# Mutating a nanobody against a TusA-related sulfurtransferase

The target was the TusA-related sulfurtransferase from Candidatus Planktophila limnetica.

Target sequence: MKEIDARGLRCPQPIIELSKEVTFMQAGDQVMLHSDDPATEPDLVAWSRMTGNVFDKKSKDLFVITKLSER

Starting nanobody, numbered sequentially rather than by an antibody scheme: QVQLVESGGGLVQAGGSLRLSCAASGFKSSRKIMYWYRQAPGKEREWVAAIISGDGKTRYADSVKGRFTISRDNAKNTVYLQMNSLKPEDTAVYYCNVLEVFDDGRSTTYWGQGTQVTVSA

All structures and outcomes here were predicted, not measured, and real binding may differ.

## Step 1: R106Y

Arg106, in the nanobody's CDR3, formed a salt bridge with target Glu41 and lay against target Phe55. Tyrosine was predicted to stabilize the complex, and this variant became the template for further mutations.

Tyr106 hydrogen-bonded to Glu41, packed against Glu41 and Phe55, and also reached target Val45. This partly polar, partly hydrophobic patch probably suited an aromatic ring with a hydroxyl better than a flexible, charged chain.

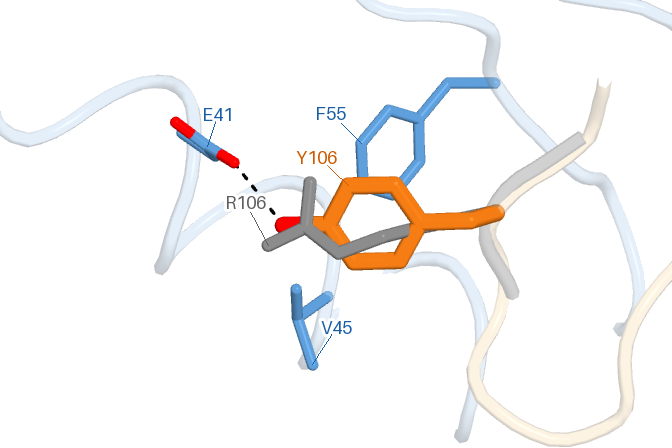
R106Y, with the old side chain in gray, the new one in orange, and target Glu41, Val45 and Phe55 in blue. The close-ups each come from a single predicted structure, whose polar contacts are dashed; some don't hold up in repeat predictions, and the text doesn't count them.

## Step 2: G105I

Gly105 in CDR3 made a backbone-to-backbone hydrogen bond with target Phe55. Isoleucine was predicted to destabilize the complex and was dropped.

Ile105 kept that bond and touched target Val45, Ser48, Arg49 and Phe55, while binder Thr109 gained a hydrogen bond to target Lys58. However, binder Tyr106 lost its bond to Glu41. That loss, or strain from replacing a flexible glycine, may have outweighed the added packing.

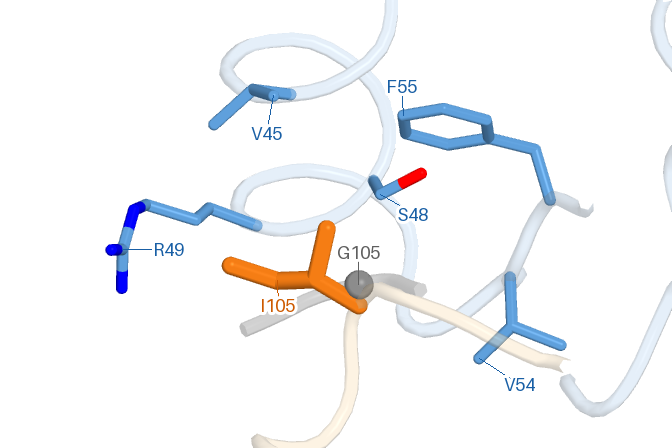
G105I beside target Val45, Ser48, Arg49 and Phe55.

## Step 3: S107L

Ser107 in CDR3 rested on target Val54 and hydrogen-bonded to the Phe55 backbone through both its own backbone and its hydroxyl. With leucine, the prediction was a strongly destabilized complex, so serine stayed.

The nanobody could no longer be placed reliably. Leucine was probably too bulky for a spot where the two backbones ran so close.

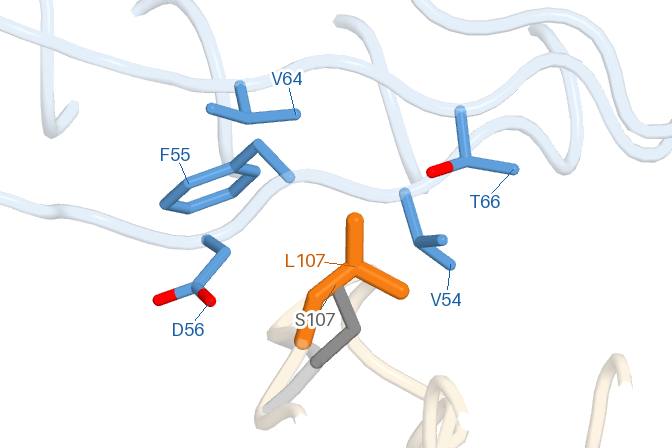
S107L overlaid on the template's pose, near target Val54, Phe55 and Asp56.

## Step 4: Y35V

Tyr35 in CDR1 hydrogen-bonded to the backbone of target Gly28. Valine was predicted to destabilize the complex severely and was rejected.

No dependable binding mode emerged. Valine is short and has no polar side-chain group, so the mutation likely removed an anchor.

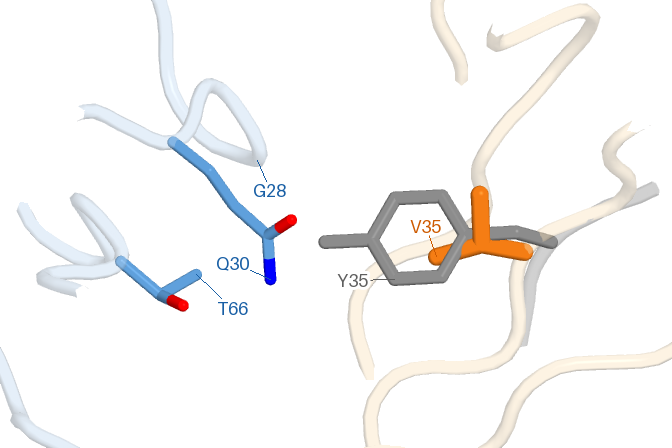
Y35V with target Gly28, Gln30 and Thr66.

## Step 5: T108V

Thr108 in CDR3 only grazed target Asp56. Exchanging its hydroxyl for a methyl was predicted to destabilize the complex, and the template kept threonine.

Val108 grazed Asp56 in the same way, so the contacts did not explain the result.

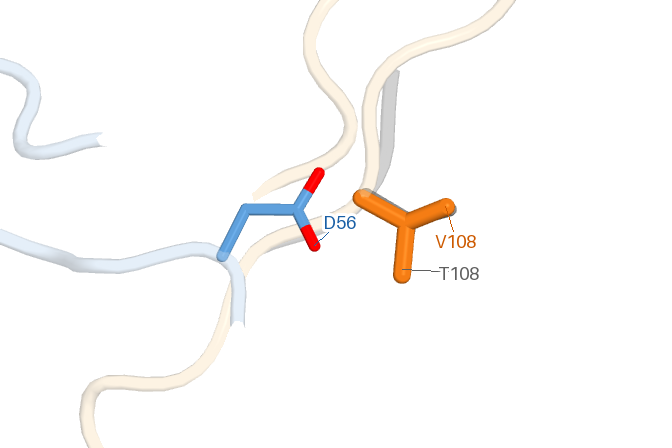
T108V next to target Asp56.

## Step 6: R59G/S107M

Arg59 in CDR2 packed against target Gln26, hydrogen-bonded to it and to the Ala27 backbone, and formed a salt bridge with Asp29. Binder Ser107 held target Val54 and Phe55. Together, the mutations were predicted to destabilize the complex greatly, and neither was kept.

The model found no convincing arrangement. Glycine could not replace arginine's polar network, and methionine may have crowded the target strand, but their effects could not be separated.

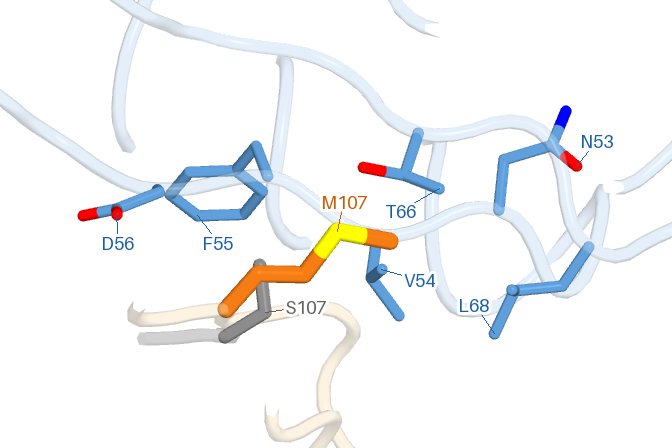
S107M overlaid on the template's pose, near target Val54, Phe55 and Asp56.

## Step 7: Y35W/R59G

Binder Tyr35 and Arg59 together engaged the target stretch from Gln26 to Asp29. Replacing both was predicted to destabilize the complex sharply, leaving the template unchanged.

Trp35 lay against target Gly28 and Thr66 without tyrosine's hydrogen bond, and Gly59 made no lasting contact. The larger ring apparently could not offset the polar bonds lost at the two positions.

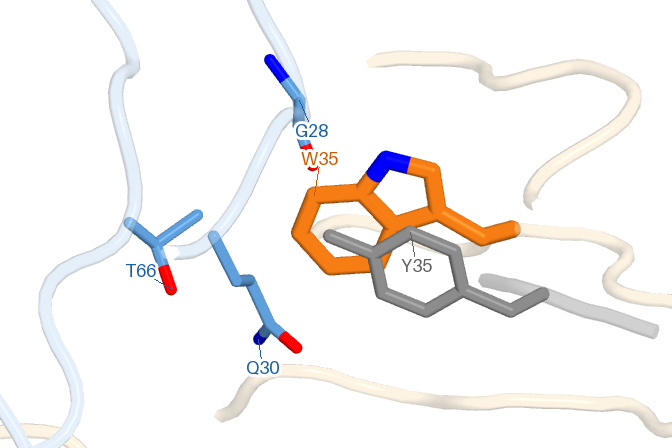
Y35W with target Gly28, Gln30 and Thr66.

## Step 8: L99E

Leu99 in CDR3 sat against target Thr66. Glutamate brought a large predicted destabilization of the complex and was discarded.

Glu99 still packed there and added hydrogen bonds to target Gln30 and Thr66, while binder Arg59 lost its bond to the Ala27 backbone. Stripping water from a carboxylate probably cost more than the new bonds returned.

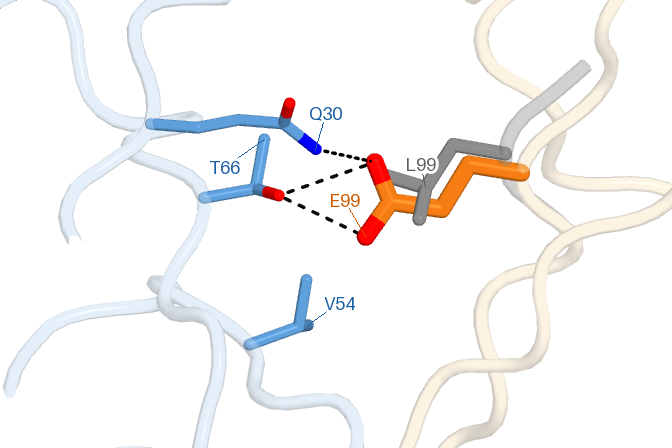
L99E among target Gln30, Val54 and Thr66.

## Step 9: R59H

Binder Arg59 linked target Gln26, Ala27 and Asp29. Histidine was predicted to destabilize the complex strongly, so arginine remained.

His59 retained only a hydrogen bond to Gln26. As a single mutation, this suggested that the site needed arginine's reach and positive charge, and that polarity alone was insufficient.

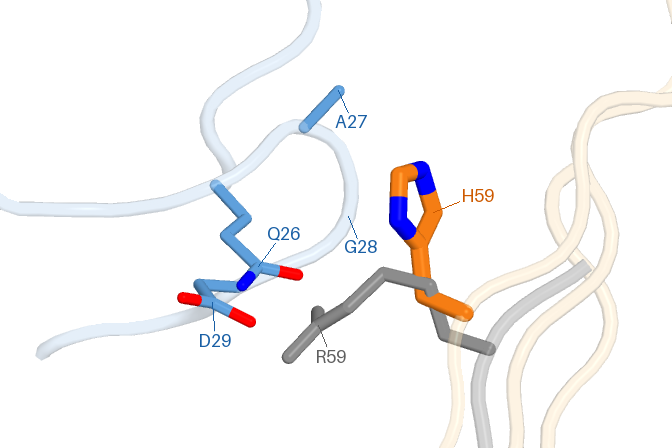
R59H facing target Gln26, Ala27, Gly28 and Asp29.

## Step 10: I33V

Ile33 in CDR1 leaned on target Leu68. Trimming it to valine was predicted to stabilize the complex, and I33V joined R106Y in the template.

Val33 only brushed Leu68, so the contacts offered no clear explanation. The smaller side chain may have eased some crowding.

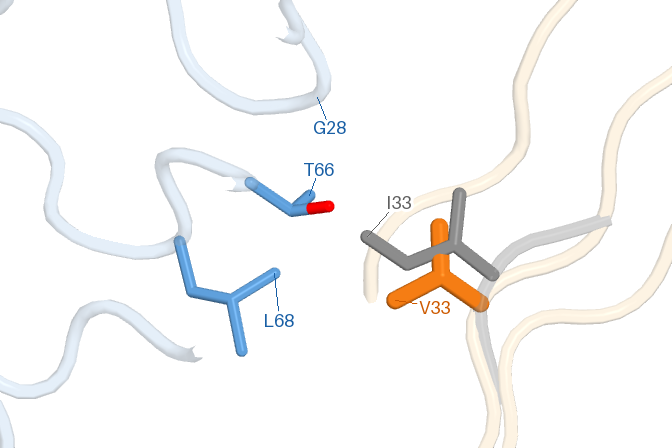
I33V near target Gly28, Thr66 and Leu68.

## Step 11: S53A

Ser53 in CDR2 had no persistent contact with the target. Alanine left the predicted stability of the complex essentially unchanged and was not adopted.

Ala53 also stayed clear of the target, which probably explained the indifference. Neighboring Ile52 lost its contact with target Ala27 at no evident cost.

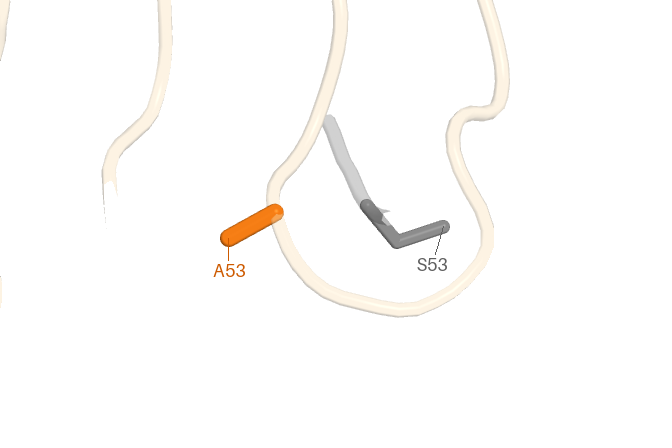
S53A, with no target residue close enough to show.

## Step 12: S107A/T109S

In CDR3, Ser107 lay along target Val54 and Phe55, while Thr109 skimmed target Asp56 and Lys58. The pair was predicted to stabilize the complex, and both entered the template.

Ala107 gave up the hydroxyl's bond but kept the Val54 packing and the backbone bond to Phe55. Ser109 hydrogen-bonded through its backbone to Asp56, and binder Ile52 lost contact with target Ala27. Smaller side chains may have let CDR3 settle along the target strand, though neither mutation was tested alone.

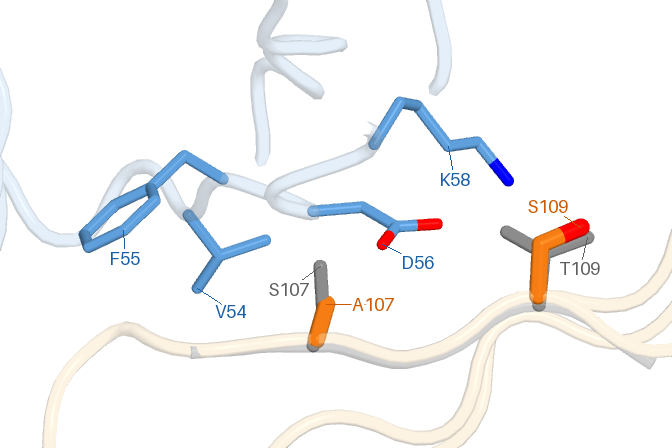
S107A/T109S along target Val54, Phe55, Asp56 and Lys58.

## Step 13: I52E/L99K

Ile52 in CDR2 touched target Gly28, and binder Leu99 touched target Thr66. These mutations were predicted to destabilize the complex severely and were set aside.

No trustworthy pose remained. As with L99E, placing charge at a hydrophobic contact was a plausible cause, although either mutation could have been responsible.

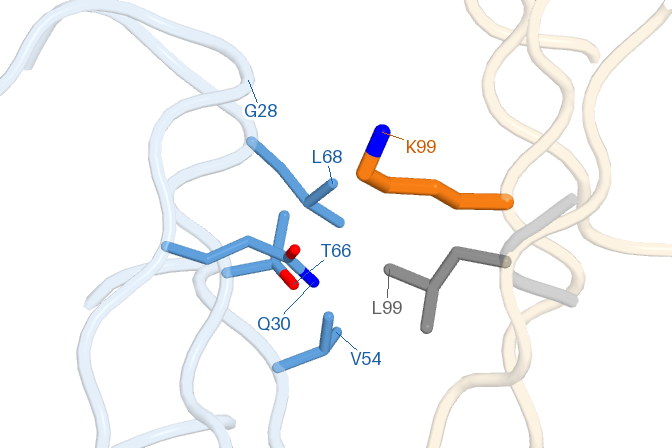
L99K near target Gln30, Val54, Thr66 and Leu68.

## Step 14: R31I/G105I

Arg31 in CDR1 made glancing contact with target Leu68, and binder Gly105 paired with the target Phe55 backbone. The combination was predicted to neither stabilize nor destabilize the complex appreciably, so the template stood.

Ile31 had no consistent partner, while Ile105 kept the backbone bond and again met target Val45, Ser48, Arg49 and Phe55. Binder Lys32 gained packing on target Leu68, as did Ile52 on target Ala27. Meanwhile, binder Val101 lost Leu68, and Tyr106 lost both its bond and its packing with Glu41. The gains and losses may have canceled out.

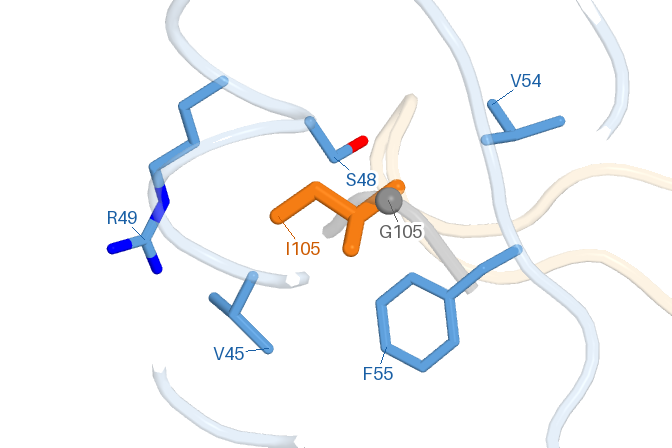
G105I with target Val45, Ser48, Arg49 and Phe55.

## Step 15: R59I/S109T

Binder Arg59 held target Gln26, Ala27 and Asp29, and the Ser109 backbone bonded to target Asp56. The double mutant gave a much less stable predicted complex and was not retained.

Its placement was uncertain. Losing arginine seemed the likelier cause, since earlier templates had tolerated Thr109.

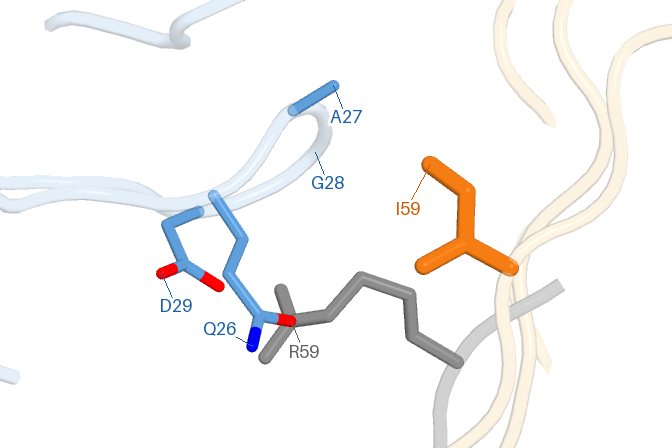
R59I opposite target Gln26, Ala27, Gly28 and Asp29.

## Step 16: R59L/G105I

Binder Arg59 supplied the polar network around target Asp29, and Gly105 bonded to target Phe55. Mutating both was predicted to destabilize the complex greatly, and the template was kept.

The model settled on no clear pose. Leucine could not reproduce arginine's bonds, which probably mattered most given the milder effect of G105I alone.

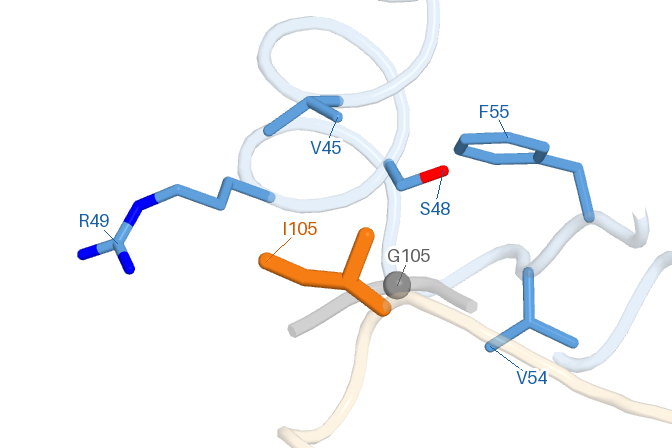
G105I near target Val45, Ser48, Arg49 and Phe55.

## Step 17: D55N

Asp55 in the binder's CDR2 sat near target Glu70, another negative charge. Asparagine made little difference to the predicted stability of the complex and was not carried forward.

Asn55 hydrogen-bonded to Glu70, and binder Ile52 regained contact with target Ala27. The repulsion may have been weak already, perhaps offset by binder Lys57's salt bridge to Glu70.

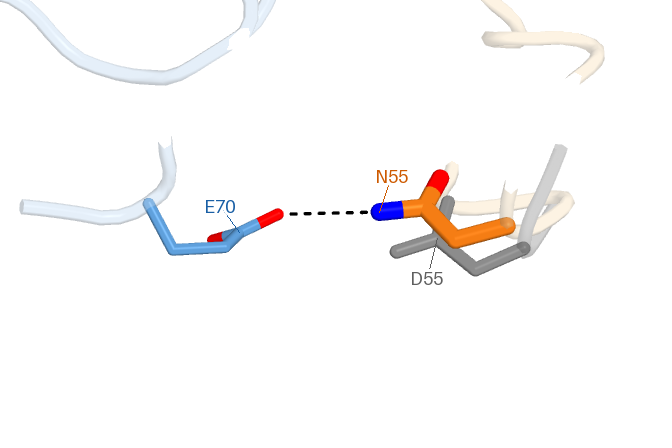
D55N beside target Glu70.

## The resulting design: I33V/R106Y/S107A/T109S

The best design was the template from step 12, predicted to form a far more stable complex than the starting nanobody, with a confidently modelled interface.

Final sequence: QVQLVESGGGLVQAGGSLRLSCAASGFKSSRKVMYWYRQAPGKEREWVAAIISGDGKTRYADSVKGRFTISRDNAKNTVYLQMNSLKPEDTAVYYCNVLEVFDDGYATSYWGQGTQVTVSA

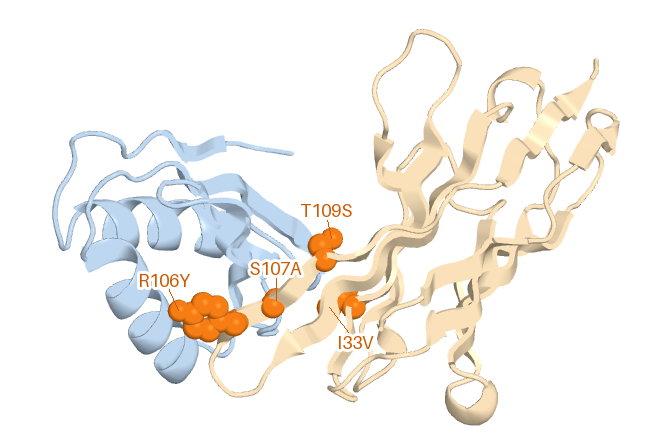
The final complex, with the target in pale blue, the binder in pale orange and the mutated side chains as orange spheres.

## What the predictions favored

Two regions carried the predicted interface. In one, binder Tyr35 and Arg59 bonded to the target's Gln26 to Asp29 stretch, favoring a long hydrogen-bonding aromatic at 35 and a far-reaching positive side chain at 59. In the other, CDR3 used the backbones of residues 105, 107 and 109 to follow target Phe55 and Asp56. Small residues suited those positions, with tyrosine at 106 spanning target Glu41, Val45 and Phe55.

Around these, the predictions favored valine at 33 and threonine at 108. Hydrophobic Ile52, Leu99 and Val101 supplied packing, and Lys57 paired with target Glu70, although Val101 and Lys57 were never varied.

The predictions argued against replacing Tyr35 or Arg59, adding bulk at 107, placing charge at 99, or gaining packing at 105 at the expense of Tyr106's hold on target Glu41.